Design review of a nanobody against GlpE

The starting design is a 117-residue nanobody (VHH) that sits across helix, strand and loop residues of the thiosulfate sulfurtransferase GlpE from Peptostreptococcaceae. All structures and binding outcomes here come from computation, not measurement.

Target sequence: MLIMNVNILNSRKISEMVKNNEFKLIIDLREEELYLVGHLPEAVNIPTGEINDNLEHIRSITNEGILLYCANGNQSVTVGKVLLLDGFNNIYSLANGIKNYKYELYK

Starting nanobody: QLQLVESGGGLVQAGGSLRLSCTASGSSYWMGWFRQGPGKEREFVASINGYTGRTYYVDSVKGRFTISRDNAKNTLYLQMNSLKSEDTAVYYCAATSSAYIFSYDHWGKGTRVTVSS

Numbering runs sequentially along each chain, with no antibody scheme. In the binder's CDR3 loop, A99 rests on target E32 and Y35, I101 pairs its backbone with target N45, and Y100 and F102 both meet target I46. Binder R54 forms a salt bridge with target E42. Each mutant is made from the incumbent, the best binder so far, and compared with it.

1. The edit is Y to H at position 100, where tyrosine lies against target I46, P47 and E50 and hydrogen-bonds to E50 and N54. Predicted binding is essentially unchanged, and the incumbent stays. Histidine keeps the packing without either hydrogen bond, suggesting that those bonds add little.

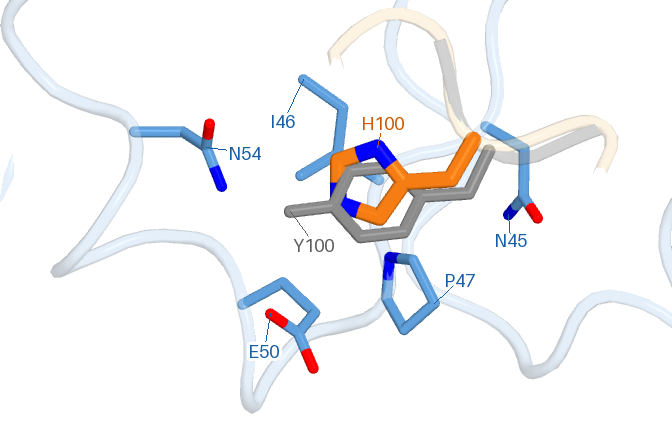
Y (gray) to H (orange) at position 100, with target I46, P47, E50 and N54 in blue. In every panel, a dashed line is a polar contact in that particular model; the text goes by what most predictions agree on, which may be fewer bonds.

2. S to N at position 98 replaces a serine that only grazes target E32. The mutant ranks higher and becomes the incumbent. Asparagine also just grazes E32, but binder Y100 trades its contact with target I46 and hydrogen bond to E50 for packing on E32 and hydrogen bonds to E31 and the E32 backbone. The benefit is probably indirect, through loop shape.

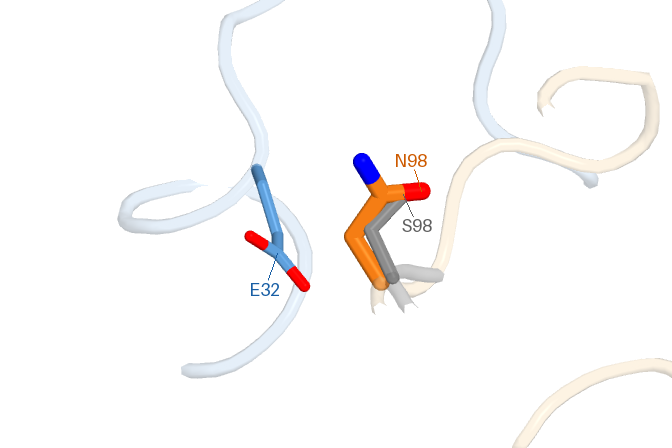
S to N at position 98, beside target E32.

3. Y to T at position 56 replaces a ring resting on target L25, V44 and I61. The calculation strongly disfavors the mutant and finds no reliable placement for it. Short, polar threonine may cover this hydrophobic patch poorly.

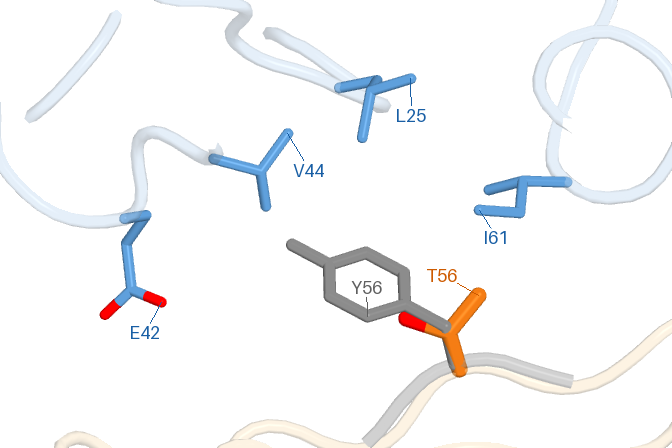
Y to T at position 56, overlaid on the earlier pose, with target L25, V44 and I61.

4. Y to L at position 56 replaces the same ring on target L25, V44 and I61. Predicted binding is improved, and L56 joins N98 in the incumbent. Leucine touches only target I61, while binder S103 gains a hydrogen bond to target E50. A nonpolar side chain with enough reach appears to suffice.

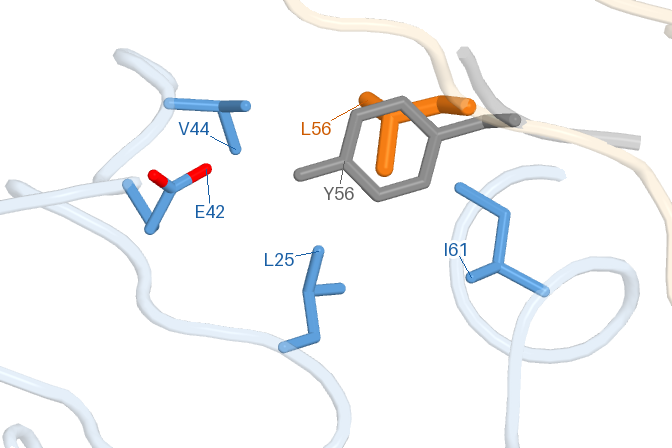
Y to L at position 56, with target L25, V44 and I61.

5. N to S at position 98 restores serine where asparagine brushes target E32. The mutant ranks much lower. Serine makes equally little contact, but binder Y100 leaves target E31 and E32 and returns to I46 and E50, supporting an indirect role for asparagine.

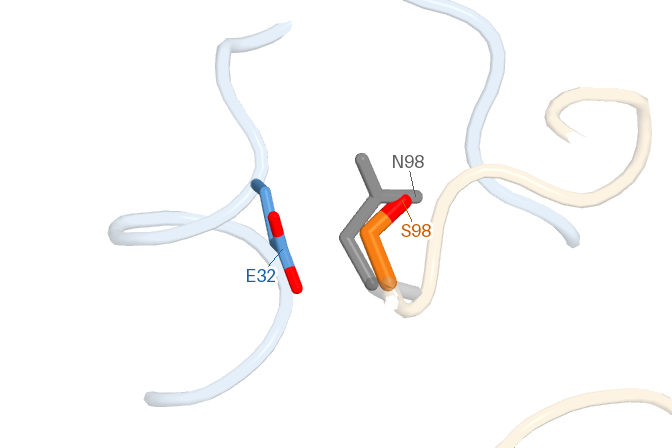
N to S at position 98, beside target E32.

6. F to E at position 102 changes a ring seated among target I46, N54, H57 and I61. Predicted binding is sharply reduced, with no dependable model of the complex. Burying a charge near the two isoleucines is probably costly.

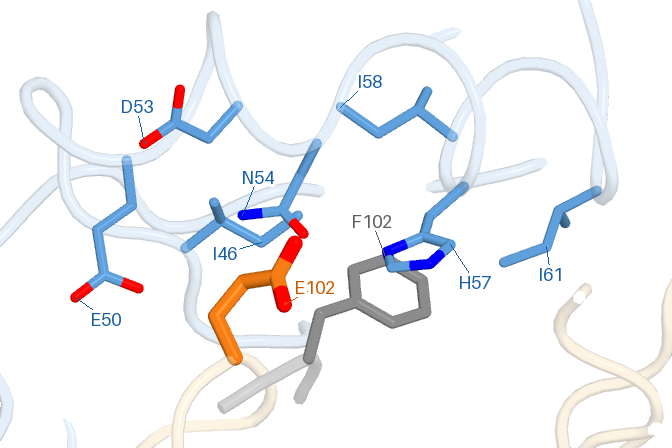
F to E at position 102, overlaid on the earlier pose, with target I46, N54, H57 and I61.

7. F to Q at position 102 puts a neutral amide where the ring meets target I46, N54, H57 and I61. This mutant is heavily disfavored, and its placement is uncertain. Charge alone therefore seems not to explain the glutamate result.

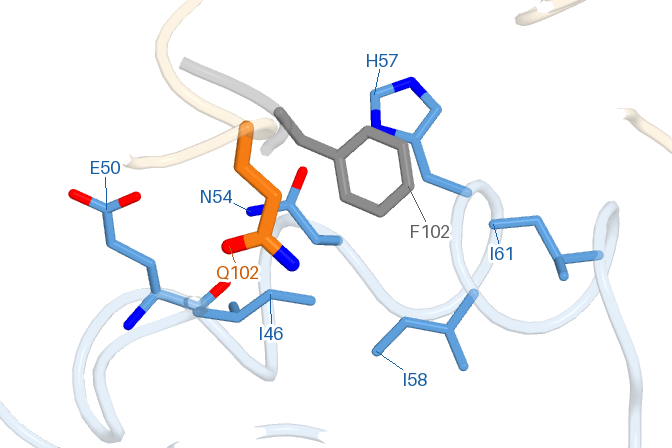
F to Q at position 102, overlaid on the earlier pose, with target I46, N54, H57 and I61.

8. The edit is F to P at position 102, again at the contact with target I46, N54, H57 and I61. It ranks far below the incumbent and yields no trustworthy pose. Proline lacks the ring's reach and may also distort the loop.

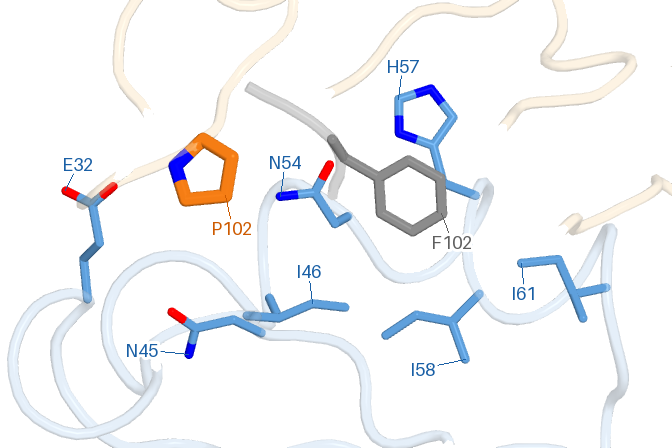
F to P at position 102, overlaid on the earlier pose, with target I46, N54, H57 and I61.

9. F to L at position 102 offers target I46, N54, H57 and I61 an aliphatic side chain in place of the ring. The calculation strongly disfavors it and cannot place the binder with confidence. Hydrophobicity alone is apparently insufficient.

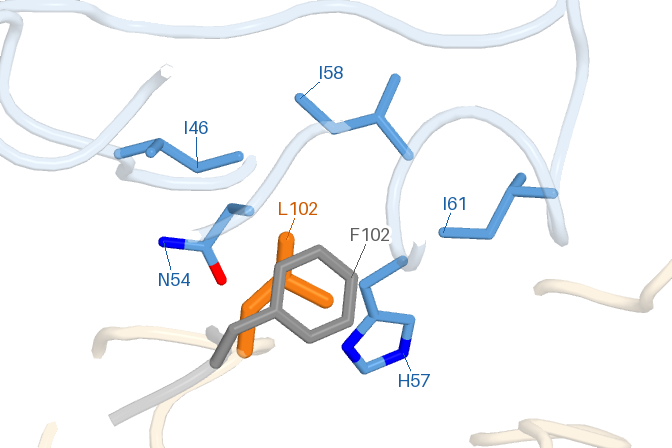
F to L at position 102, with target I46, N54, H57 and I61.

10. N to K at position 98 introduces a positive charge where asparagine skims target E32. Predicted binding is greatly reduced. Lysine packs against E32, but binder Y100 loses its hydrogen bonds to target E31 and E32, and binder Y29 leaves target L36. Those losses probably outweigh any charge attraction.

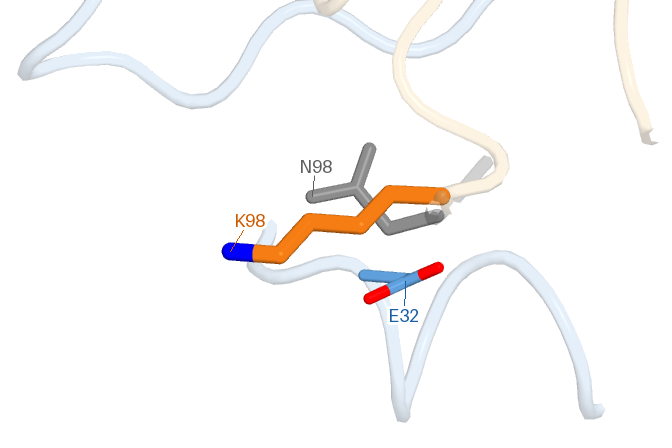
N to K at position 98, beside target E32.

11. A to L at position 99 enlarges a residue that sits against target E32 and Y35 and hydrogen-bonds to E32 through its own backbone. The mutant ranks far lower, without a reliable pose. There may be too little room for leucine.

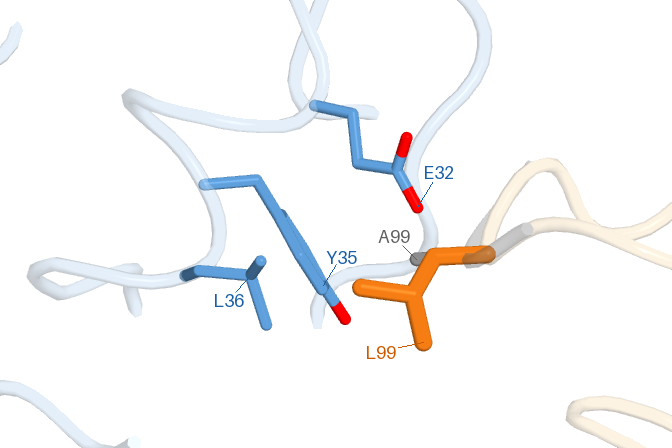
A to L at position 99, with target E32, Y35 and L36.

12. Y to F at position 100 removes the hydroxyl from a tyrosine that hydrogen-bonds to target E31 and the E32 backbone and contacts E32, N45 and P47. Predicted binding is much reduced. The ring settles on target I46, P47 and E50, and binder S103 loses its bond to E50. The hydroxyl likely anchors the arrangement seen with binder N98.

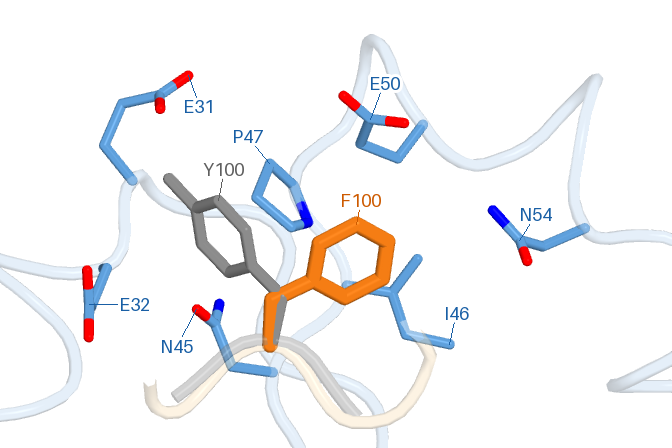
Y to F at position 100, with target E31, E32, I46, P47 and E50.

13. F to Y at position 102 adds a hydroxyl to the ring lying on target I46, N54, H57 and I61. The edit is strongly disfavored, leaving the pose uncertain. The site may lack space or a partner for that hydroxyl.

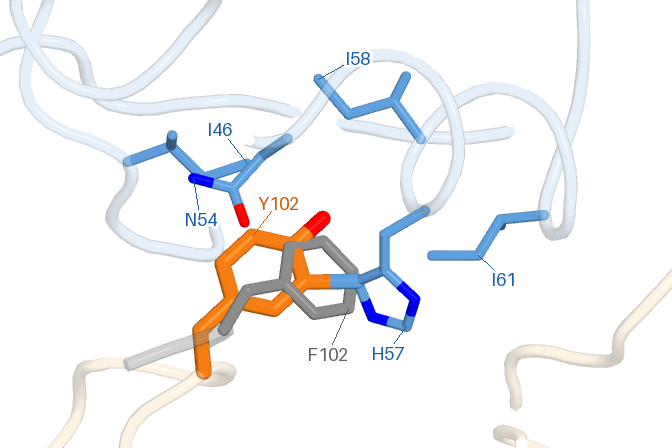
F to Y at position 102, with target I46, N54, H57 and I61.

14. F to T at position 102 shortens the side chain touching target I46, N54, H57 and I61. The mutant ranks lower. Threonine retains I46 and N54, binder F44 picks up target H57, and binder S103 loses its bond to target E50. Incomplete filling could account for the drop, but the contacts do not clearly explain why threonine fares better than leucine.

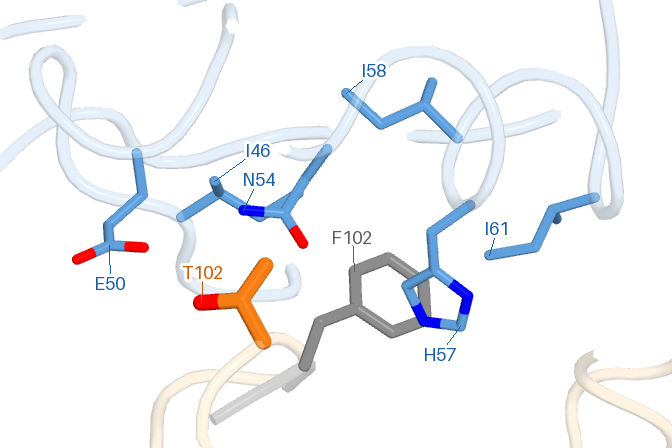
F to T at position 102, with target I46, N54, H57 and I61.

15. Y to M at position 100 replaces the ring that bonds to target E31 and E32 and also touches N45 and P47. Predicted binding is reduced. Methionine keeps only P47, and binder S103 loses its bond to target E50. The missing hydrogen bonds probably matter, though they do not explain why phenylalanine costs more.

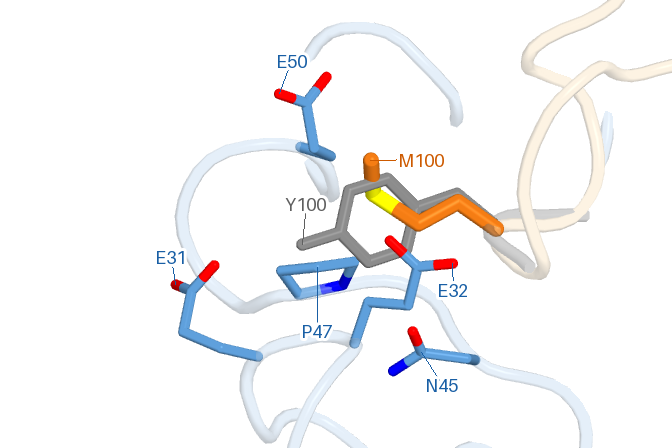
Y to M at position 100, with target E31, E32, N45 and P47.

16. A to G at position 99 removes the methyl group from the residue lying against target E32 and Y35. The mutant ranks much lower and has no convincing placement. Lost packing and a more flexible backbone may both contribute.

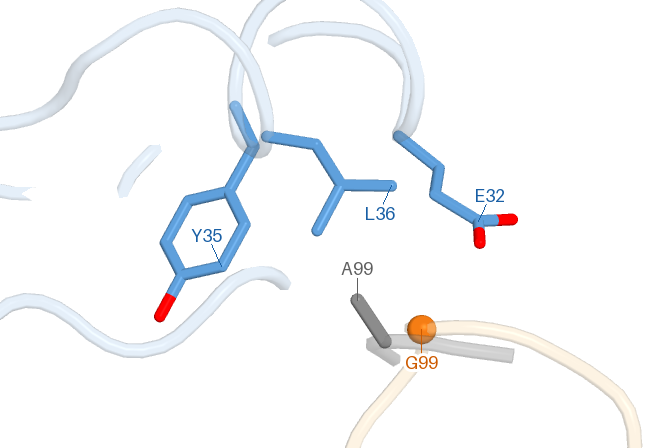
A to G at position 99, with target E32, Y35 and L36.

17. I to F at position 101 changes a residue that covers target V44 and I46 and shares a backbone hydrogen bond with N45. The calculation favors this mutant, which becomes the incumbent. Phenylalanine keeps those contacts, and binder N98, A99 and Y100 gain packing on target E32, L36 and E31, respectively. The ring may seat the loop more snugly, although binder S103 loses its bond to target E50.

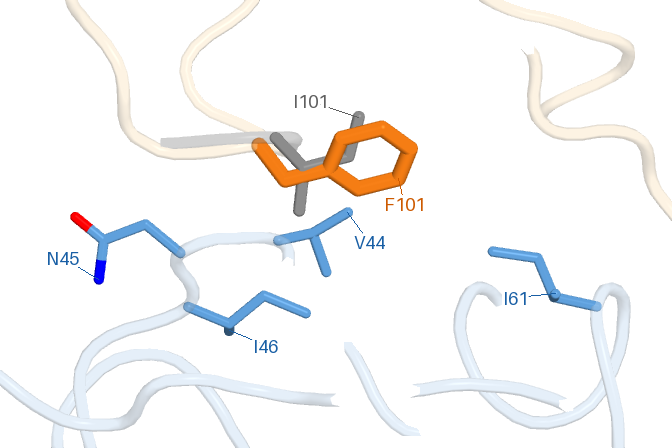
I to F at position 101, with target V44, N45 and I46.

18. N to S at position 98 replaces an asparagine that now packs against target E32. Predicted binding is sharply reduced. Serine hardly reaches E32, and binder Y100 loses its packing on target E31 and its bond to the E32 backbone. Asparagine again appears to position the tyrosine.

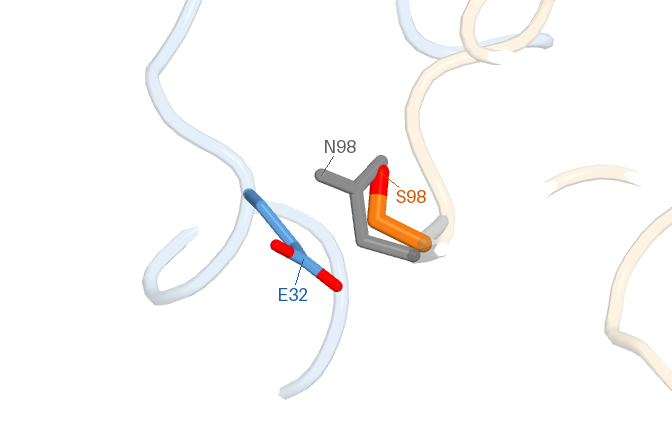
N to S at position 98, with target E32.

The best design is mutant 17, carrying Y to L at position 56, S to N at position 98 and I to F at position 101. It ranks far above the start, and its interface is predicted with confidence.

Final nanobody: QLQLVESGGGLVQAGGSLRLSCTASGSSYWMGWFRQGPGKEREFVASINGYTGRTLYVDSVKGRFTISRDNAKNTLYLQMNSLKSEDTAVYYCAATSNAYFFSYDHWGKGTRVTVSS

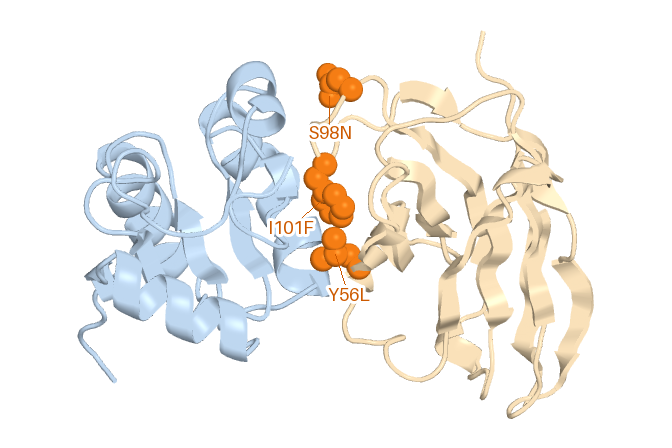
The final complex, with the target pale blue, the binder pale orange and side chains that differ from the start as orange spheres.

The predictions favor an interface carried by binder positions 98 to 102. At 98 they prefer asparagine to serine or lysine, apparently because it helps direct the tyrosine at 100 toward target E31 and E32. In that arrangement, position 100 does best with its hydroxyl intact. Position 99 calls for alanine against target E32 and Y35. Phenylalanine is favored both at 101, over target V44 and I46, and at 102, against target I46, N54 and H57. Outside the loop, leucine is the preferred residue tried at 56, although it is not among the final design's main contacts.

The edits to avoid, by these predictions, are threonine at 56, glycine or leucine at 99, phenylalanine or methionine at 100, and every replacement tried at 102, even those as conservative as tyrosine and leucine.